# Design review of a minibinder against bacterial ribosomal protein uL5

The target is the bacterial large ribosomal subunit protein uL5.

Target sequence: MLDDATYTPRLKTLYKDTIRGALKEEFGYKNEMQIPKLDKIVLNIGCGRAAVKDSKKAKSAQEDLTKIAGQKALTTVAKNSIAGFRVREGMPMGAKVTLRGERMYEFLDRLITIAMPRIRDFRGVSGTSFDGRGNYALGLKEHIVFPEIDFDKIDEAWGMDIVIATTANTDAEAKALLKAFNMPFNS

Starting binder sequence: DEELRKLAEKFKEFAKENKVNSESASAEDLRILFIYFFYLNGYDIAFSIYSDDEIKEQFNYFIKLAESR

Predicted starting complex, target first:
């Protein structure tokens, strides 16, 4: 049996070897615990009205998200009715998964280097989509930008929301962290 | 219903904390606000599937609902 416990994602190594030091220098952190790091990435695929007409759509979305994440995703159901978003309580909504650790770094690398360049008319991502608490959010119109998804074999192209949670205390720190990972901010 | 009105009240307060208003906010700004609010409140709604018009309409609806008595 091969010992592969030493494998480390490229971005995790980059963070440890380069990014931490650069952030410490830029912001003048005195305590190593103050240095921002990635916490988790939450992925949420939406089926919308398609799941109402065909209950198998949520399962299909879950299977696609599992391929993208490399980790089993969970199907989601609505907690409340929200008429304007065409959501009824108990309705299948899609799928979600939370990535941490090595899978988080692997996903971020694929997002930045492979998926984002495949976005139609891609011109960068917003540099202002932070929540004031060090979290960043973006939406993708179609999950087919990910290499794990075979366009010829999918049921439907799904929209996806991505939340990148960090330990940064300010938007400026979170942006610097993501920029150091080569997030292609357009401003 | 009353639970939705209470959620709308929380949403209005969240929008104020993030200094968002309907006159200056783009649909993208409002979409991101919805993503954060519903993420923080444990809802699994993907807002990338909605149009810019739907997002703006729902923002105004939530504000109106929060202000209703």
């Amino acid at each position: 049996m091969l010992d592969d416990a030493t494998y480390t994602p490229r971005l995790k190594t980059l963070y440890k070897d380069t990014i931490r030091g650069a952030l410490k220098e830029e912001f003048g952190y005195k305590n190593e615990m103050q240095i921002p790091k990635l916490d988790k990435i939450v992925l949420n695929i939406g089926c919308g009205r398609a799941a109402v007409k065909d209950s198998k759509k949520a399962k299909s979305a879950q299977e696609d998200l599992t391929k993208i994440a490399g980790q089993k995703a969970l199907t989601t159901v609505a907690k409340n009715s929200i008429a304007g978003f065409r959501v009824r309580e108990g309705m299948p909504m899609g799928a979600k998964v939370t990535l941490r650790g090595e899978r988080m770094y692997e996903f971020l690398d694929r997002l930045i280097t492979i998926a984002m360049p495949r976005i139609r008319d891609f011109r960068g991502v917003s540099g202002t989509s932070f929540d004031g608490r060090g979290n960043y959010a973006l939406g993708l119109k179609e999950h087919i930008v990910f290499p794990e998804i075979d366009f010829d074999k999918i049921d439907e192209a799904w929209g996806m929301d991505i939340v990148i949670a960090t330990t940064a205390n300010t938007d400026a720190e979170a942006k610097a962290l993501l920029k150091a990972f080569n997030m292609p901010f357009n401003s | 219903d009353e639970e939705l009105r209470k959620l709308a009240e929380k949403f209005k307060e969240f929008a104020k904390e993030n200094k968002v208003n309907s006159e200056s906010a783009s649909a993208e700004d409002l979409r991101i606000l919805f993503i954060y609010f519903f993420y923080l409140n444990g809802y699994d709604i993907a807002f990338s599937i909605y149009s810019d018009d739907e997002i703006k309409e729902q923002f105004n609806y939530f504000i109106k609902l929060a202000e209703s008595r």

All structures are computed rather than measured, as is every verdict on whether a substitution strengthens, weakens or preserves binding.

Design 1. Against the parent sequence, here the starting binder, the Y50W variant loses on predicted affinity. Y50, in the binder loop between helices 2 and 3, rests against target F85 and hydrogen bonds to its backbone. The tryptophan variant cannot be placed on the target with confidence, so its contacts are unknown. The larger indole ring may not fit beside F85. Y50 stays.

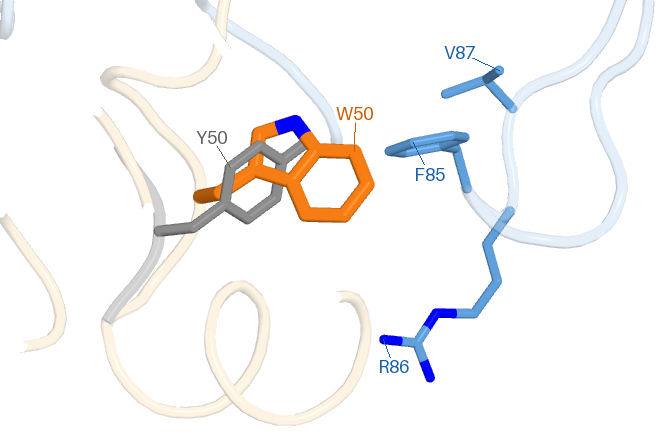
Close-up of Y50W with target F85, R86 and V87, showing the old side chain in gray, the new one in orange and target residues in blue. In every panel, a dashed line is a polar contact in that particular model; the text counts only contacts that most of the models share.

Design 2. With A46M, the modelled interaction is severely undermined. A46 lies in the same binder loop, its methyl group against N44 on a target strand. The methionine variant yields no reliable bound structure. A plausible inference is that the loop runs too close to the target here to admit a long side chain. A46 stays.

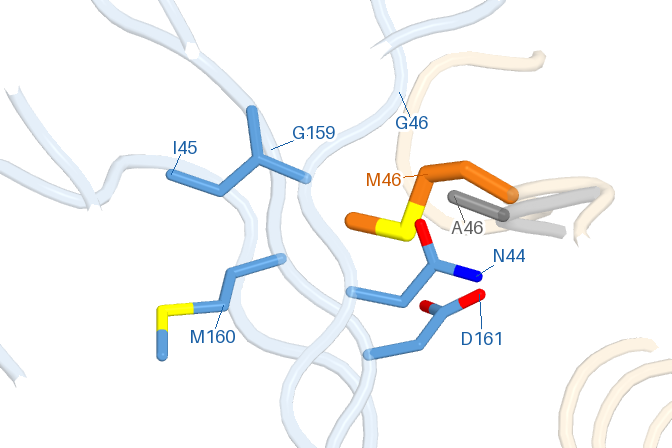
Close-up of A46M with target N44, G46, G159 and D161.

Design 3. The predicted binding call for I49E is a gain. In the binder loop, I49 lies against target G46 and G159. Glutamate keeps the G46 contact, adds C47, hydrogen bonds to the backbone of target C47, G48 and R49, and forms a salt bridge with R49. Elsewhere, binder L4, I45 and A46 pick up contacts with target I82, F85 and D161, respectively. Exposed backbone at the start of a target helix probably suits a polar side chain better than a hydrocarbon. I49E joins the parent sequence.

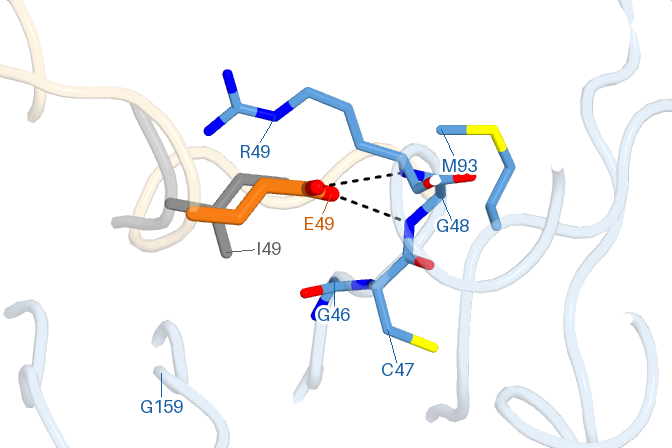
Close-up of I49E with target G46, C47, G48, R49 and G159.

Design 4. Against the target, the Y36L variant is predicted to perform far better than the parent sequence. Y36, on binder helix 2, reaches across target S129 to D131 and N135 to A137, hydrogen bonding to the backbone of both stretches. Leucine gives up those bonds and touches only D131, N135 and A137. Binder F14 now meets target D131, binder E17 forms a salt bridge with target R133, and binder I35 reaches target A137, while binder A46 loses target D161. The more compact hydrophobic side chain may let helices 1 and 2 settle closer to the target. Y36L is carried forward alongside I49E.

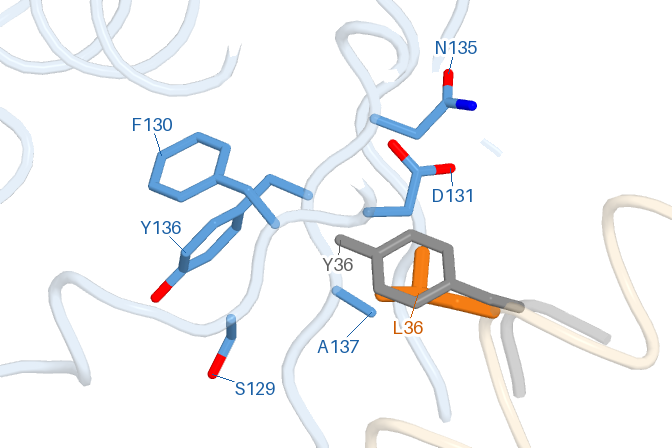
Close-up of Y36L with target S129, F130, D131, N135, Y136 and A137.

Design 5. L4E is expected to leave the binder about as potent at binding the target as the parent sequence. L4, on helix 1, touches target I82. Glutamate keeps that contact, adds A83 and hydrogen bonds to the backbone of A83 and G84, while binder Y50 gains contact with target R49. The new bonds may only repay the cost of taking water away from a carboxylate. L4 stays.

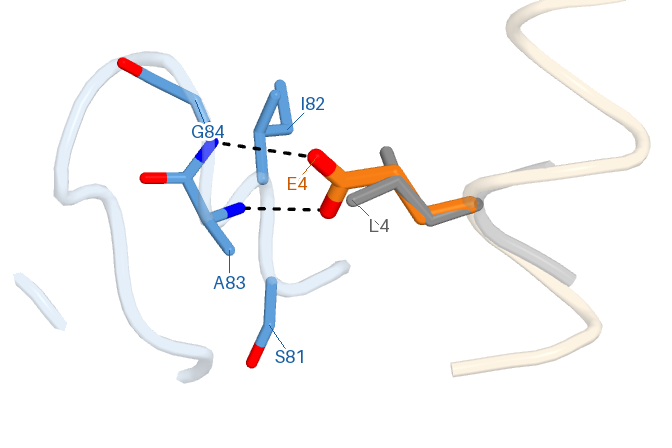
Close-up of L4E with target I82, A83 and G84.

Design 6. Modelling suggests that, upon L40R, the binder retains its affinity. L40, on helix 2, lies against target R133. Arginine contacts target D131 instead and brings a positive charge close to R133, and the salt bridge between binder E17 and R133 disappears. These changes look unfavorable, so the contacts do not readily explain the tie. The substitution is not kept.

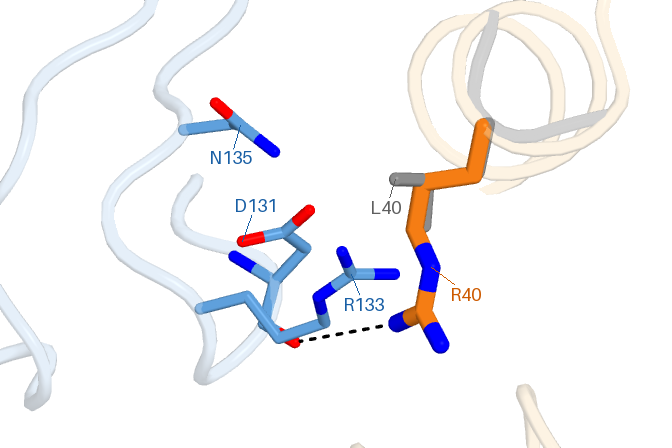
Close-up of L40R with target D131, R133 and N135.

Design 7. Against the parent sequence, the K12L variant ties on predicted affinity. Neither lysine nor leucine at this helix 1 position makes a lasting contact with the target, which is probably why removing the charge matters so little. K12 stays.

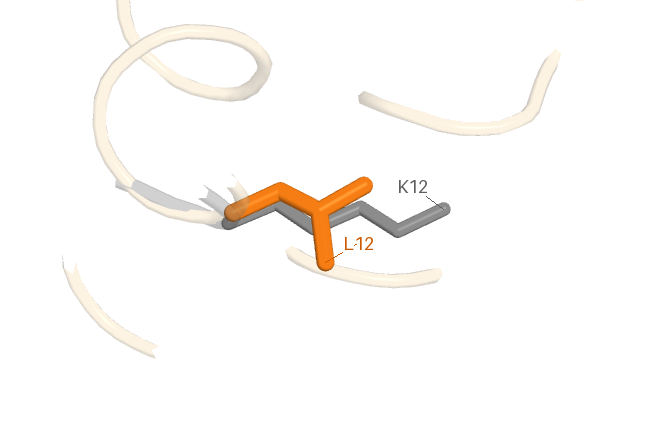
Close-up of K12L, with no target residue near enough to be drawn.

Design 8. With I45M, the modelled interaction is undisturbed. Binder I45, in the loop, nestles among target I82, F85 and M93, and its backbone hydrogen bonds to target N44. Methionine preserves that bond and the F85 contact but trades I82 and M93 for V87, and binder Y50 loses its hydrogen bond to F85. This nonpolar patch appears to accept either a branched or a flexible hydrophobic side chain. The parent sequence is unchanged.

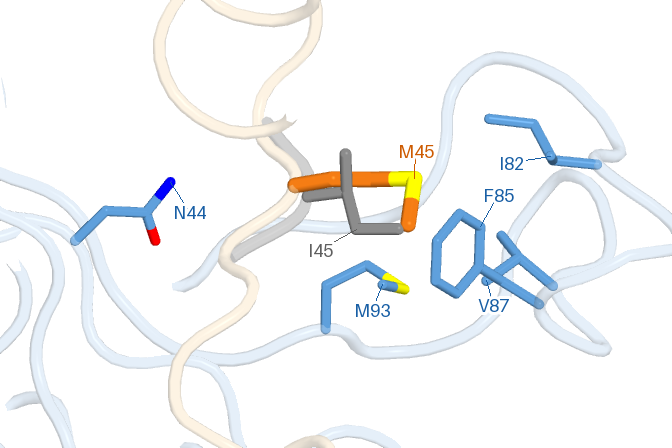
Close-up of I45M with target N44, I82, F85, V87 and M93.

Design 9. The predicted binding call for Y39W is no change. Y39, on helix 2, lies over K40 and V163 on the target's strands. Tryptophan keeps V163 and exchanges K40 for N135 and A165. Binder L40 loses contact with target R133, and binder I45 loses its backbone bond to target N44. There seems to be room for a larger ring, though small losses nearby may offset any benefit. Y39 stays.

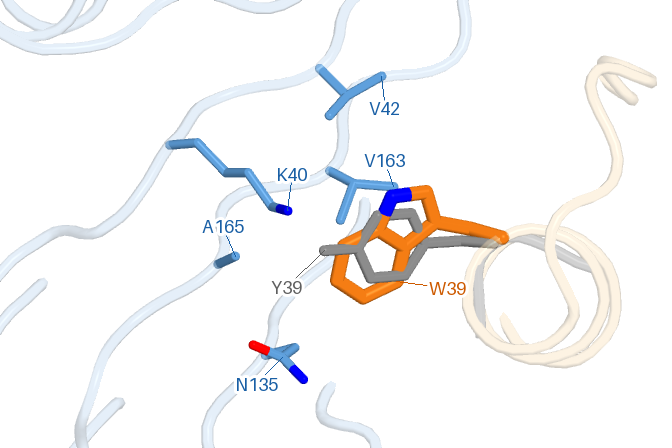
Close-up of Y39W with target K40, N135, V163 and A165.

Design 10. The F62Y variant is computed to perform on par with the parent sequence. F62, on helix 3, sits against target I82 and F85. Tyrosine keeps F85 but shifts from I82 to A83, hydrogen bonding to its backbone. Binder Y50 and Y61 gain contacts with target R49 and A83, respectively, and binder Y43 loses target N80. The added hydroxyl seems to rearrange contacts without net benefit, and is not kept.

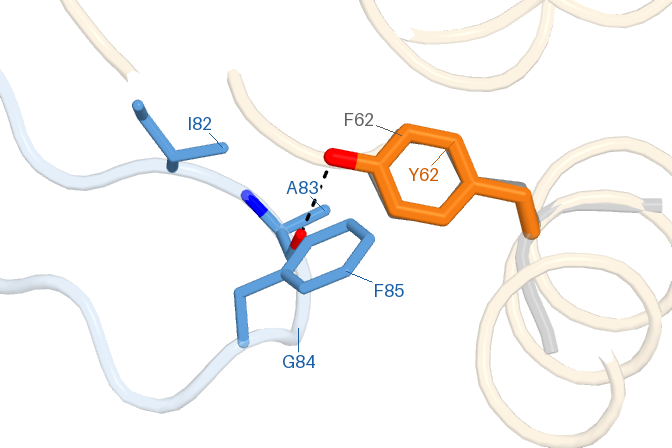
Close-up of F62Y with target I82, A83, G84 and F85.

Design 11. Relative to the parent sequence, E49Q is predicted to leave the binder equally potent. Glutamine still touches target G46 and hydrogen bonds to the backbone of G48, but it lacks glutamate's bonds to target C47 and R49, including the salt bridge. Binder Y50 also loses its bond to target F85. The tie suggests that the gain in design 3 owes more to polarity, or to removing isoleucine, than to negative charge. E49 stays.

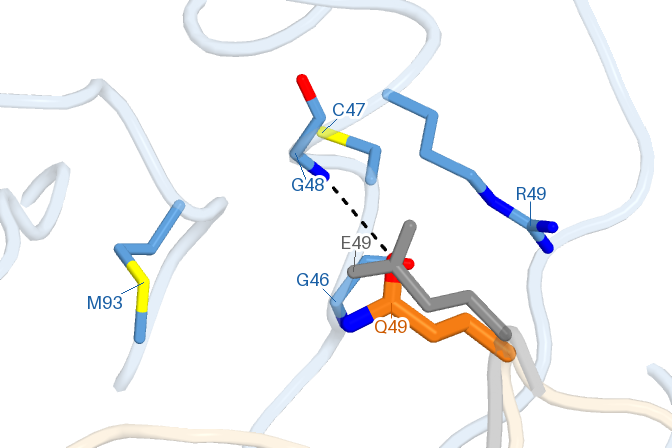
Close-up of E49Q with target G46, C47, G48 and R49.

Design 12. Modelling suggests that the Y61M binder keeps its affinity for the target. Y61, on helix 3, leans on target G84, which methionine only grazes. A ring against a glycine at the edge of the interface probably contributes little. The substitution is not carried forward.

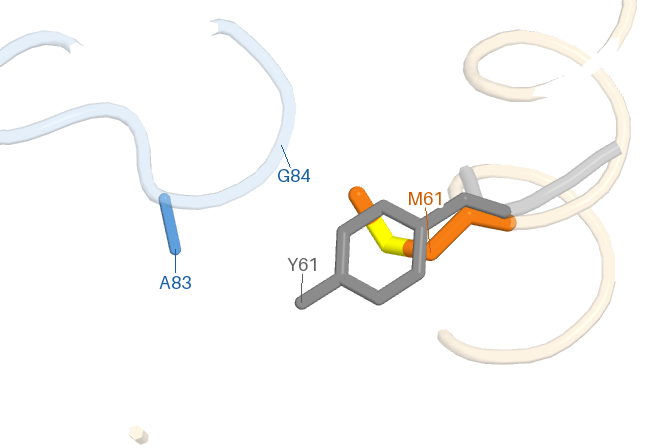
Close-up of Y61M with target A83 and G84.

Design 13. The D52E variant ties with the parent sequence on predicted affinity. D52, on helix 3, only brushes target K141, and glutamate finds no stable partner. Lengthening the acidic side chain does not create a salt bridge, so this position appears peripheral. D52 stays.

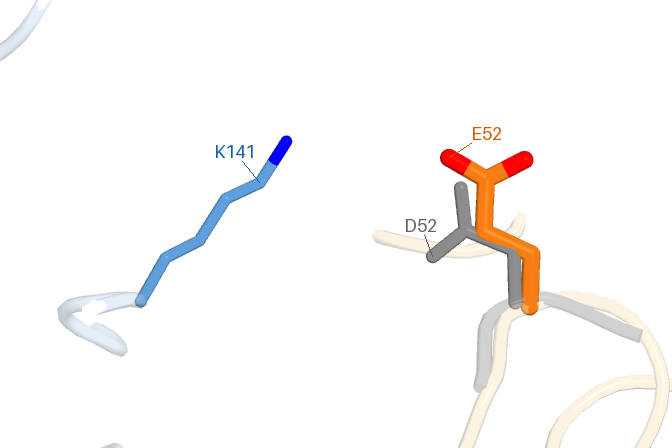
Close-up of D52E with target K141.

Design 14. With E49H, the modelled interaction is essentially unaffected. Histidine keeps only the contact with target G46, losing glutamate's hydrogen bonds and its salt bridge to target R49. The salt bridge from binder E54 to R49 goes too. Since glutamate, glutamine and histidine fare alike, no particular bond seems essential here, and avoiding a hydrocarbon beside polar backbone may be what counts. E49 stays.

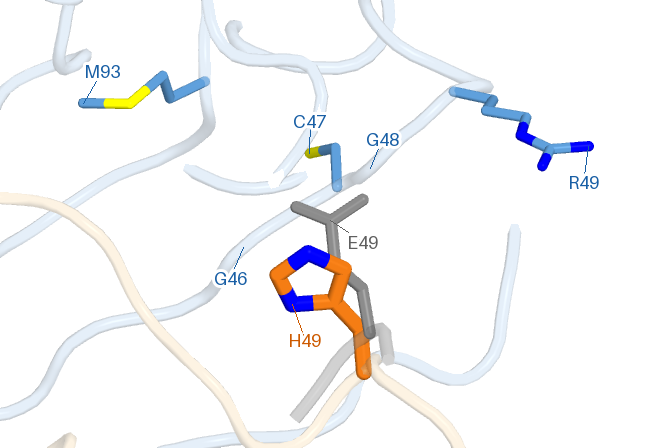
Close-up of E49H with target G46, C47, G48 and R49.

Design 15. For E54I, the computed binding call is no change. E54, on helix 3, forms a salt bridge with target R49, which isoleucine scarcely reaches. Binder E49 also loses its salt bridge and hydrogen bonds to that arginine. Charge pairing with R49 therefore seems dispensable, perhaps because water competes well for these groups. The parent sequence keeps E54.

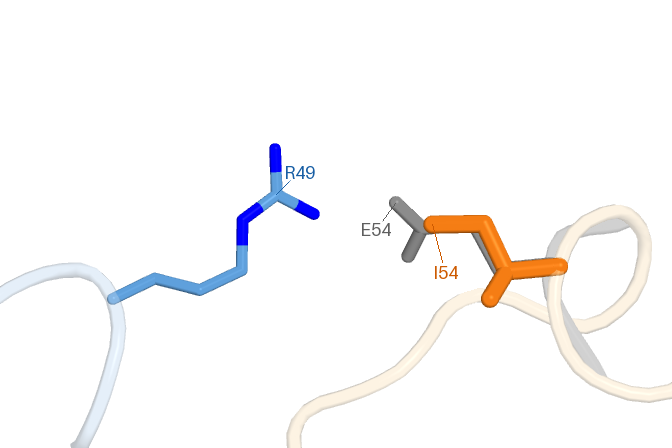
Close-up of E54I with target R49.

Design 16. Against the target, the L36T variant is predicted to perform worse than the parent sequence. On helix 2, L36 spans target D131, N135 and A137, whereas the shorter, more polar threonine reaches only D131. Together with design 4, this suggests a preference for a medium-sized hydrophobic side chain, with tyrosine too bulky and threonine too small to cover the site. L36 stays.

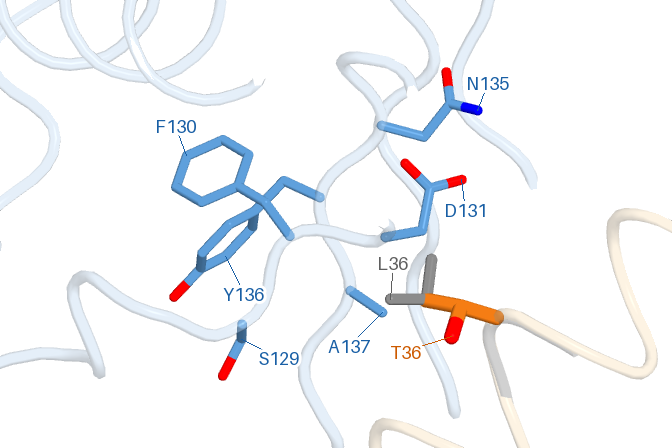
Close-up of L36T with target D131, N135 and A137.

Design 17. F38L is expected to render the binder less potent than the parent sequence. F38, on helix 2, presses against target I82, while leucine contacts F85 instead. Binder L7 gains target F85, binder I45 gains V87, and binder S48 bonds to the backbone of G46. However, binder F34 loses F85, binder Y43 loses N80, and binder I45 loses its backbone bond to N44. The phenyl ring may both cover I82 and hold neighboring binder residues in place. F38 stays.

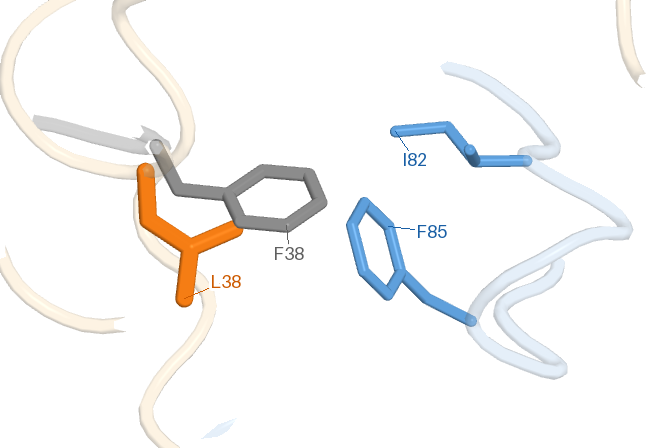
Close-up of F38L with target I82 and F85.

Design 18. Modelling suggests that, upon Y50F, the binder retains its affinity. Phenylalanine in the loop still rests on target F85 but has no hydroxyl to bond with its backbone. Given the loss with tryptophan in design 1, ring size and shape appear to matter more than that hydrogen bond. Y50 stays.

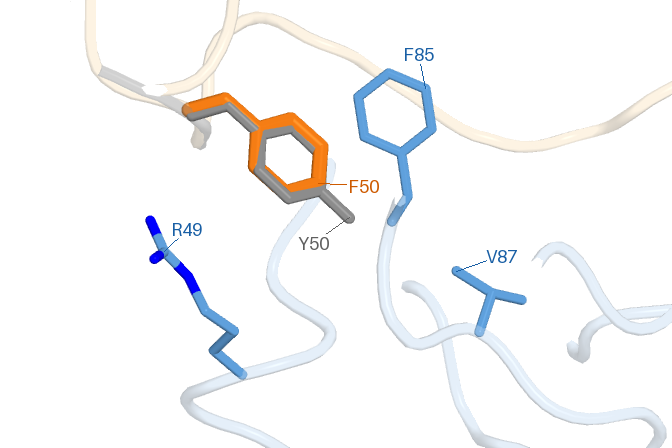
Close-up of Y50F with target R49, F85 and V87.

The best design overall is design 4, which carries I49E and Y36L. It is predicted to bind far better than the starting binder, and its interface is modelled with confidence.

Final binder sequence: DEELRKLAEKFKEFAKENKVNSESASAEDLRILFILFFYLNGYDIAFSEYSDDEIKEQFNYFIKLAESR

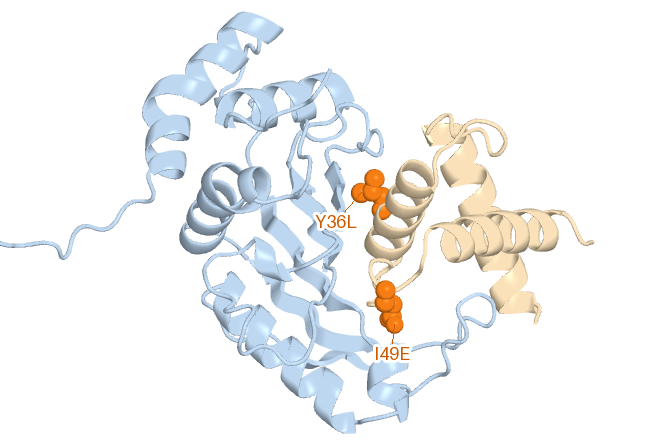
The whole final complex, with the target in pale blue, the binder in pale orange and side chains that differ from the start as orange spheres.

The predictions favor a binder that lays helix 2 and the following loop across the target's strands. The loop backbone hydrogen bonds to target N44 and D161, binder S48 bonds to the backbone of target G159 and M160, and binder D44 pairs with target K96. Binder I32 and I35 cover target A137, while F34 and F47 meet target F85. These binder residues are not varied, so their importance is inferred from the structure alone.

Among the positions varied, the clearest predicted preference is for leucine at binder position 36, against target D131, N135 and A137. Position 49 favors a polar side chain near target G46 to R49, with glutamate, glutamine and histidine about equal. Position 46 favors a small residue against target N44. Around target I82 and F85, the predictions favor phenylalanine at binder position 38 and accept tyrosine or phenylalanine at 50 and 62, and isoleucine or methionine at 45. Position 39 takes tyrosine or tryptophan over target V163.

The predictions argue against methionine at 46, tryptophan at 50, tyrosine or threonine at 36, isoleucine at 49 and leucine at 38. The substitutions tried at 4, 12, 40, 52, 54 and 61 make little difference. Overall, the models reward side chains whose size and polarity match their sites more than they reward extra hydrogen bonds or salt bridges.